# Minibinder substitutions against a Micrarchaeota Cas2

The target was the CRISPR-associated endonuclease Cas2 from unclassified Candidatus Micrarchaeota, possibly a single domain of it: MIVYVYDLFGKDVKEYNRVKRRFYYELRKILDSNIEINWKTKSMLVAPEDMEKVLDLFFKKYSSYIVVYKFKTQTINQLQ

The starting design was a 77-residue minibinder: PSEAERAAEAAFQRLLAEIKAIVDDDGLSDDEKREQISQRMIEFFIEFADQPLSEFQKRLAAFDEQNGGLVPFEPVQ

This is the structural model for those sequences.
Amino acid sequence: MIVYVYDLFGKDVKEYNRVKRRFYYELRKILDSNIEINWKTKSMLVAPEDMEKVLDLFFKKYSSYIVVYKFKTQTINQLQ
Amino acid sequence: PSEAERAAEAAFQRLLAEIKAIVDDDGLSDDEKREQISQRMIEFFIEFADQPLSEFQKRLAAFDEQNGGLVPFEPVQ
């Protein structure tokens, strides 16, 4: 599994809202094509490792508006 | 600072303490350490996703550099 943790930002509220809408619209299209990708929170995305190339390119497209980190894990456990 | 900011800071300090305990556990292989650290990071970021994560990520990277480099994350550029 690949985990992406990200923050979106913009220079002002108008730009931030426009970037945010476009970012999530495109991300939803990626998610609709792969049911194994899911959001745990609004700032965290979990995906199969074979989606790393696609998601890396997607996040890089938004590099002026986003800070993104990724890490690999074998599994995702829910807190009990 | 707000209550939410204080809670996030306290949880982050707990995260660092947990990571250090994992790093110092001679009963774990490096791969086992990385996996346990990943699970603690997931727990923290799920709970505190509404906070400015970039500041925590910078501090975590600095901590990792001082503690053996086992924290399994990298920037996406």
């Amino acid at each position: 599994m690949i985990v992406y943790v990200y923050d979106l930002f913009g220079k002002d509220v108008k730009e931030y809202n426009r970037v945010k809408r476009r970012f999530y619209y495109e991300l939803r299209k990626i998610l609709d094509s792969n049911i194994e990708i899911n959001w745990k929170t609004k700032s965290m995305l979990v995906a199969p490792e074979d989606m790393e190339k696609v998601l890396d390119l997607f996040f890089k497209k938004y590099s002026s508006y986003i800070v993104v980190y990724k890490f690999k894990t074998q599994t995702i456990n829910q807190l009990q | 600072p707000s209550e939410a900011e204080r809670a996030a800071e306290a949880a982050f300090q707990r995260l660092l303490a947990e990571i250090k305990a994992i790093v110092d556990d001679d009963g774990l292989s490096d791969d086992e350490k990385r996996e346990q650290i990943s699970q603690r990071m997931i727990e923290f970021f799920i709970e505190f996703a509404d906070q400015p994560l970039s500041e925590f990520q910078k501090r975590l990277a600095a901590f990792d550099e001082q503690n053996g480099g086992l924290v399994p994350f990298e920037p996406v550029q």

The site centered on target strands carrying Val5, Asp7, Met44, Val67, Tyr69 and Phe71. The binder's second helix ran from target Gln74 across Phe71 to Thr41, and its third helix met target Asp7, Val67 and Tyr69. Its tail formed backbone hydrogen bonds with target Val68 and Lys70.

All structures and effects described here were computational predictions, not measurements. Each mutant was made from the incumbent, the best design so far, and its substitutions were carried forward only if it took that place.

## 1. P72K

P72K was predicted to stabilize the complex greatly, and the mutant became the incumbent. Binder position 72, in the tail, only grazed the target as either proline or lysine, so its own contacts did not explain the gain. Elsewhere, binder Gln57 gained packing on target Val5 and a hydrogen bond to the target Val67 backbone, and binder Ser54 settled against target Asp7, while binder Ser38 and Gln39 lost hydrogen bonds. Removing proline's backbone constraint may have let the binder reseat.

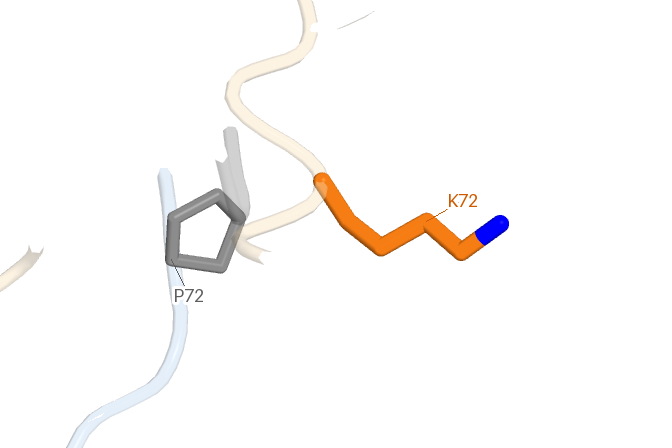
P72K, with no target residue near enough to draw; close-ups show the old side chain in gray, the new in orange and target residues in blue. The close-ups each come from a single predicted structure, whose polar contacts are dashed; the text counts only contacts that most of the models share.

## 2. E35Q

With E35Q, predicted binding was essentially unchanged. Binder Glu35, in the second helix, had touched and hydrogen-bonded to target Gln74 and Thr75. Glutamine, similar in shape but neutral, kept only the hydrogen bonds to Thr75, suggesting that neither the charge nor the Gln74 contact mattered much.

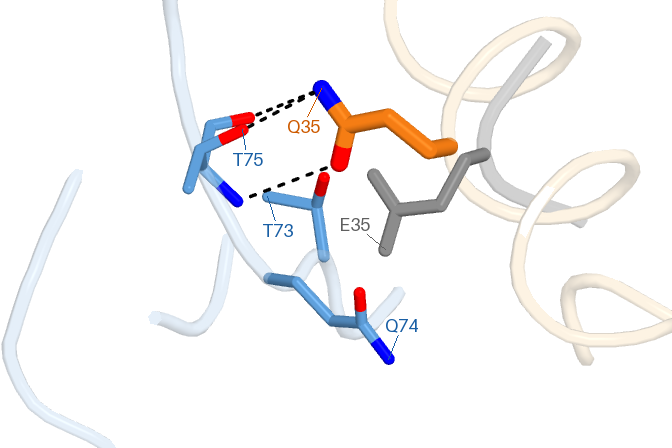
E35Q beside target Thr73, Gln74 and Thr75.

## 3. F45W/V76K

F45W/V76K was predicted to destabilize the complex severely, and no reliable pose emerged. In the incumbent, binder Phe45 in the second helix rested on target Val5 and Met44, and binder Val76 in the tail nestled among target Tyr4, Asp56, Lys60, Val68 and Lys70. Tryptophan may have been too bulky, or lysine unsuited to a partly nonpolar pocket already flanked by lysines; the pair could not be separated.

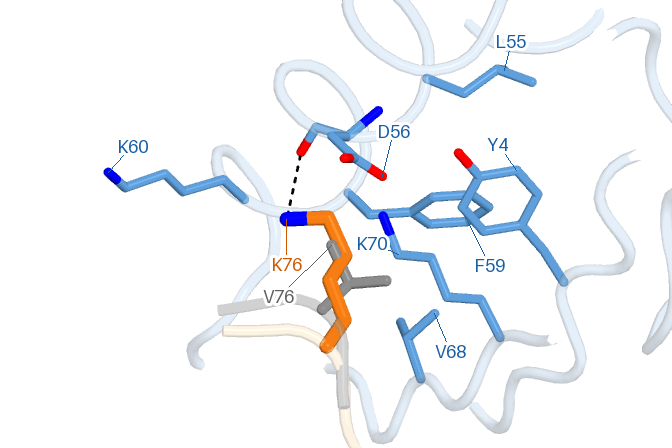
V76K among target Tyr4, Asp56, Lys60, Val68 and Lys70.

## 4. F45N

The modelled interaction got weaker with F45N. Asparagine still reached target Met44 but lost Val5, and binder Ile46 lost its contact with target Thr41. A short polar amide was probably a poor cover for the nonpolar surface that the phenyl ring had occupied.

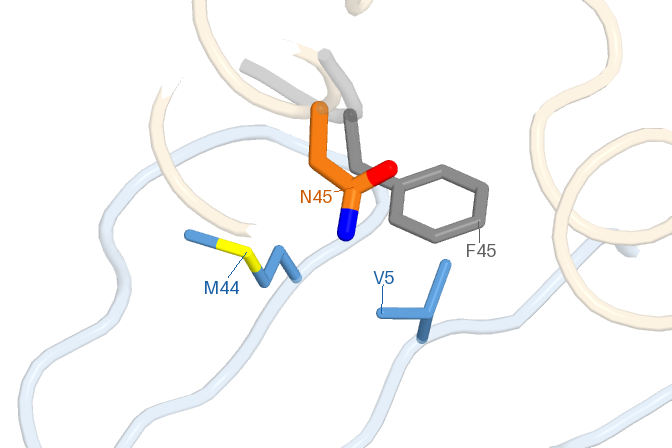
F45N with target Val5 and Met44.

## 5. F45P

Predicted binding was much weaker with F45P. Proline made no consistent contact with the target, giving up both Val5 and Met44, and neighboring binder Ile42 also left target Met44. Besides removing the ring, proline lacks a backbone hydrogen-bond donor and may have distorted the second helix.

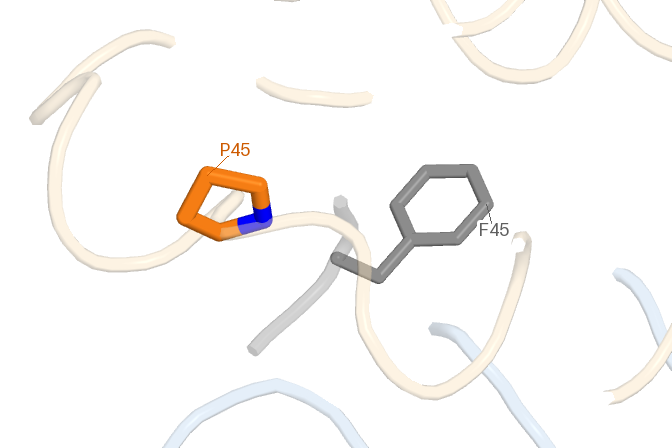
F45P, with the old binder overlaid on the new pose and no target residue near enough to draw.

## 6. A49Y/L53Y

A49Y/L53Y made the modelled interaction far weaker. In the binder loop before the third helix, Tyr49 added target Lys42 to alanine's contact with Thr41. Within that helix, Tyr53 touched target Asp7 and Val67 but lost the backbone hydrogen bond that Leu53 had made to Asp7. Binder Ser54, Gln57 and Lys58 also lost packing, as though the added bulk had displaced the helix.

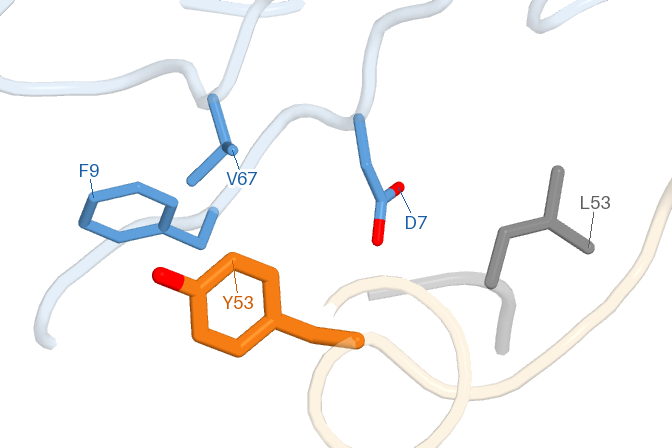
L53Y near target Asp7, Phe9 and Val67, with the old binder overlaid on the new pose.

## 7. L53Y/E74I

L53Y/E74I was predicted to destabilize the complex. Binder Tyr53 kept the backbone hydrogen bond to target Asp7 but packed on Val5 and Ser43 instead. In the tail, Ile74 preserved glutamate's packing and backbone pairing with target Lys70, though it removed an acid near that lysine. As in the other Tyr53 mutant, binder Ser54 and Gln57 lost packing on target Asp7 and Val5, which cast suspicion on the tyrosine without isolating it.

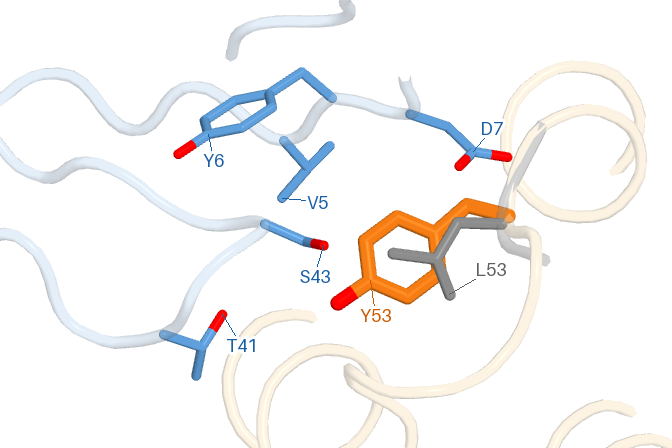
L53Y near target Val5, Asp7 and Ser43.

## 8. S38W/P75W

For S38W/P75W, predicted binding was far weaker, and the binder could not be placed with confidence. Binder Ser38 in the second helix had lain against target Phe71, and binder Pro75 in the tail against target Tyr69. Both were compact residues beside aromatic rings, and either site may have lacked room for tryptophan.

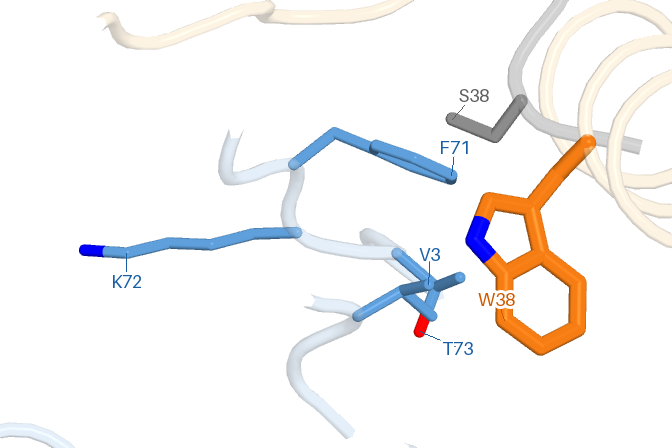
S38W near target Val3, Phe71, Lys72 and Thr73.

## 9. I42W/Q57V

The modelled interaction weakened sharply with I42W/Q57V. Binder Ile42 had bridged target Met44 and Phe71; tryptophan kept Met44 and reached Lys40, Val46, Ile76 and Gln78, but left Phe71. In the third helix, binder Val57 kept target Val5 and Tyr69 but lost Val67 and glutamine's hydrogen bonds to the target backbone. The indole's wider reach brought no net benefit, though the shorter, less helix-friendly valine could equally have caused the loss.

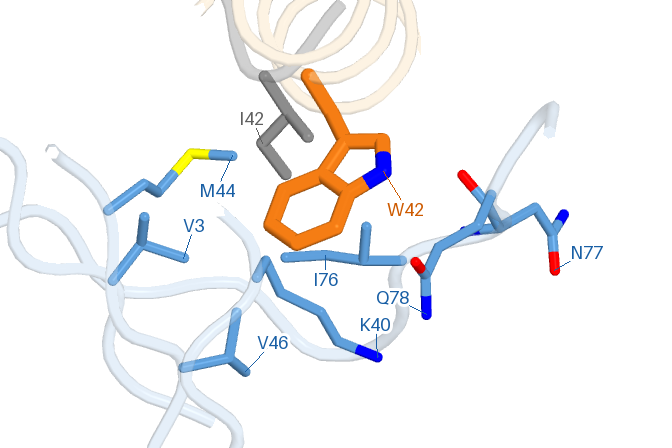
I42W among target Lys40, Met44, Val46, Ile76 and Gln78.

## 10. F45I/S54Y

F45I/S54Y gave weaker predicted binding. Binder Ile45 still touched target Val5 and Met44, and binder Tyr54 kept serine's packing on target Asp7 and Val67 and its backbone hydrogen bond to Asp7. Further along the third helix, Gln57 lost its bond to the target Val67 backbone and Lys58 left target Tyr69. Isoleucine may have filled its site less well, or tyrosine may have nudged the helix.

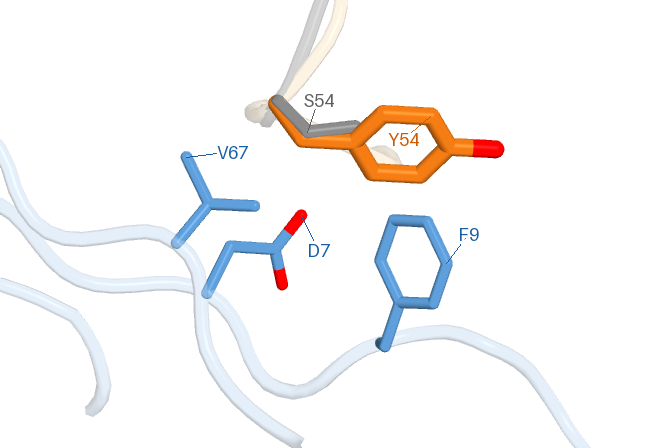
S54Y beside target Asp7, Phe9 and Val67.

## 11. I46V/P75F

I46V/P75F was predicted to destabilize the complex. Binder Val46, in the second helix, retained target Thr41 and Met44, and binder Phe75 retained target Tyr69. The end of the tail shifted, with binder Val76 and Gln77 both losing target Lys60. A smaller residue at 46 or the loss of proline's rigidity at 75 could each have contributed.

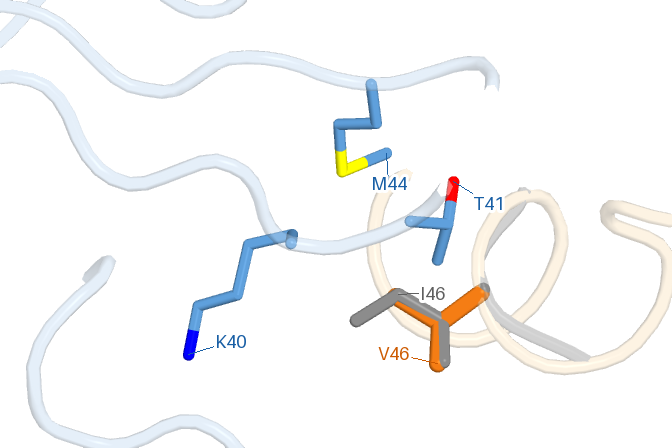
I46V near target Lys40, Thr41 and Met44.

## 12. E35Q/E55G

E35Q/E55G left the modelled interaction about where it was. Binder Gln35 again kept its hydrogen bonds to target Thr75 and let go of Gln74. Binder position 55, in the third helix, had no lasting target contact as glutamate or glycine, which probably explained why losing its side chain was tolerated.

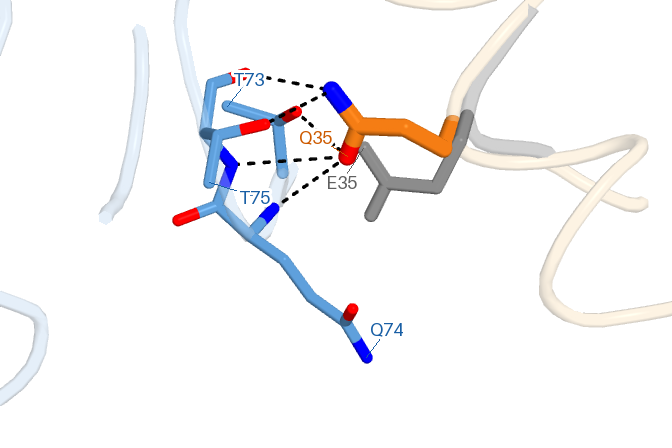
E35Q, from the double mutant, beside target Thr73, Gln74 and Thr75.

## 13. S54A/Q57M

Predicted binding was stronger with S54A/Q57M, and this mutant became the incumbent. Binder Ala54 kept serine's contacts with target Asp7 and Val67, including the backbone hydrogen bond, so the hydroxyl appeared dispensable. Binder Met57 gave up glutamine's hydrogen bonds but kept target Val5, Val67 and Tyr69 and added Tyr6. A long, flexible, nonpolar side chain plausibly suited this hydrophobic patch, and alanine favors helices, but neither substitution was tested alone.

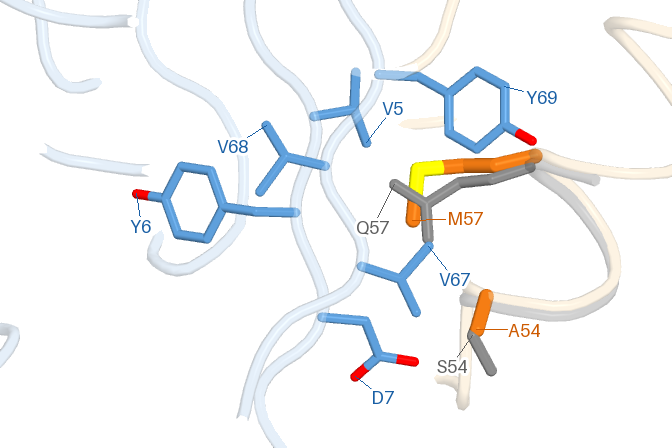
Q57M and S54A against target Val5, Tyr6, Asp7, Val67 and Tyr69.

## 14. F73Y/E74P

F73Y/E74P was predicted to destabilize the complex greatly, leaving no dependable pose. In the tail, binder Phe73 had packed on target Tyr69 and Phe71, while binder Glu74 paired with the target Lys70 backbone. Proline cannot donate a backbone hydrogen bond and may have broken that pairing, although the added hydroxyl at 73 could also have been unwelcome.

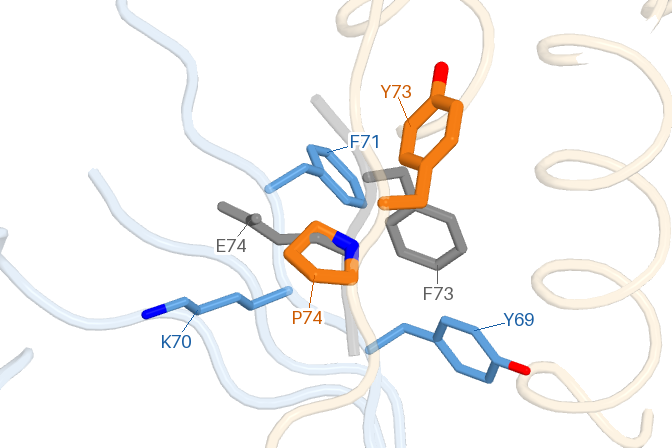
F73Y and E74P near target Tyr69, Lys70 and Phe71.

## 15. K58Q

K58Q had little effect on predicted binding. Binder Lys58, in the third helix, had leaned on target Val67 and Tyr69, and glutamine kept only Tyr69. Neither the positive charge nor the reach to Val67 seemed necessary.

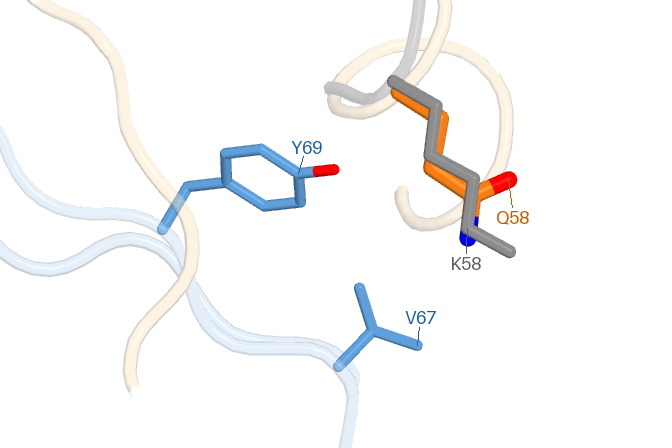
K58Q beside target Val67 and Tyr69.

## 16. V76R

The modelled interaction got much weaker with V76R. Binder Arg76 formed a salt bridge with target Asp56 and kept both packing and backbone pairing with Val68, but lost valine's contacts with target Tyr4 and Lys70. Binder Glu74 also stopped packing on target Lys70. The ion pair apparently could not replace a snug nonpolar fit, a reading consistent with the earlier mutant containing V76K.

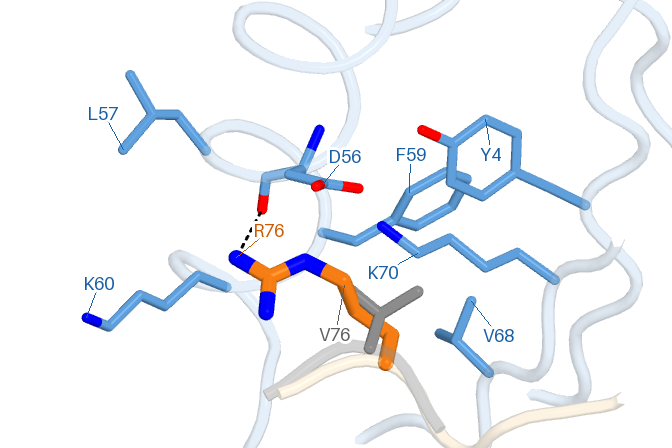
V76R among target Tyr4, Asp56, Val68 and Lys70.

## 17. K58V

K58V was predicted neither to stabilize nor to destabilize the complex appreciably. Like glutamine, valine at binder position 58 touched target Tyr69 and lost Val67. Charged, polar and nonpolar side chains thus all served about equally here.

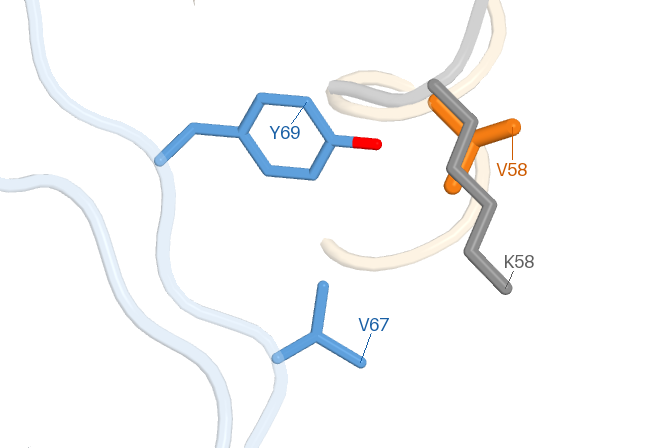
K58V beside target Val67 and Tyr69.

## 18. E35R

Predicted binding held steady with E35R. In this incumbent, binder Glu35 only brushed target Gln74 and Thr75, and arginine only brushed Thr75. Indifference to a charge reversal suggested that the position lay at the margin of the interface.

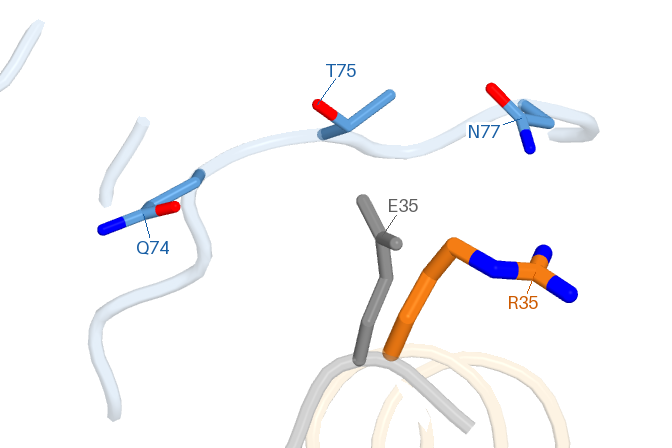
E35R near target Gln74, Thr75 and Asn77.

## 19. A61S

With A61S, the modelled interaction stayed much the same. Binder position 61, in the third helix, rested on target Tyr69 as either residue, although binder Glu74 lost its packing on target Lys70. Serine was probably close enough to alanine in size to fit.

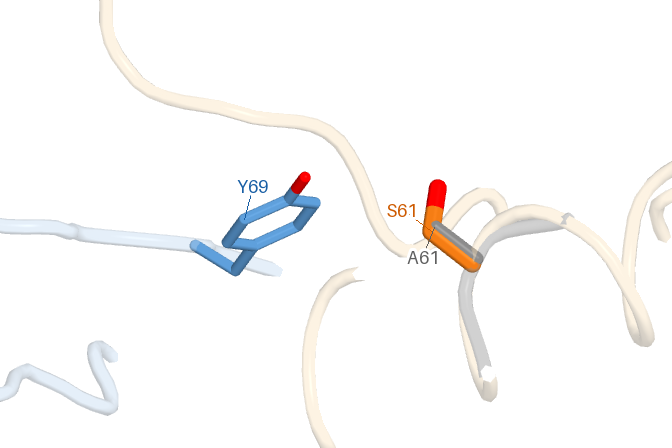
A61S beside target Tyr69.

## The final design and what the target wants

The best design was P72K/S54A/Q57M, with far stronger predicted binding than the start and a confidently modelled interface: PSEAERAAEAAFQRLLAEIKAIVDDDGLSDDEKREQISQRMIEFFIEFADQPLAEFMKRLAAFDEQNGGLVKFEPVQ

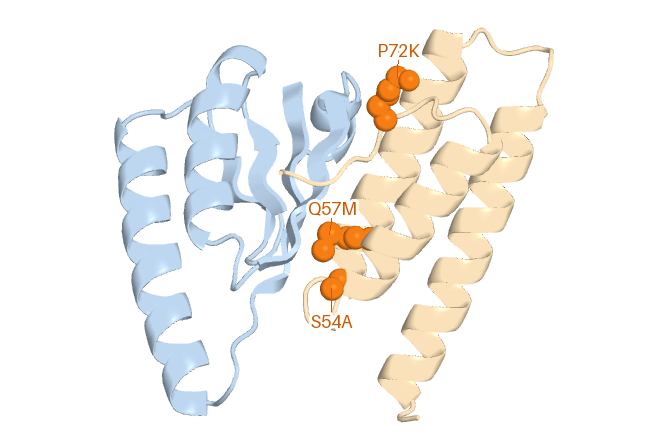
The final complex, with the target in pale blue, the binder in pale orange and the side chains that differ from the start as orange spheres.

The predictions favored well-fitted nonpolar cover over the target's strands. Binder Phe45 on target Val5 and Met44 was the clearest case, since asparagine and proline each weakened predicted binding. Methionine at binder 57, together with alanine at 54, suited the surface formed by target Val5, Val67 and Tyr69. Binder Ile42, Ile46 and Phe73 extended the cover to target Thr41 and Phe71, though they were only ever changed in pairs with other positions.

The favored designs also kept backbone hydrogen bonds from binder 53 and 54 to target Asp7, and from binder 74 and 76 to target Lys70 and Val68. Binder 76 did best with compact, nonpolar valine, and 72 with lysine over proline, for reasons that appeared indirect. Binder 35, 55, 58 and 61 tolerated the substitutions tried but offered no gain.

The predictions argued against polar or helix-breaking residues at binder 45 and long, positively charged ones at 76. With less certainty, because the evidence came from double mutants, they also disfavored proline at 74 and larger aromatics at 38, 42, 45, 49, 53, 54 and 75.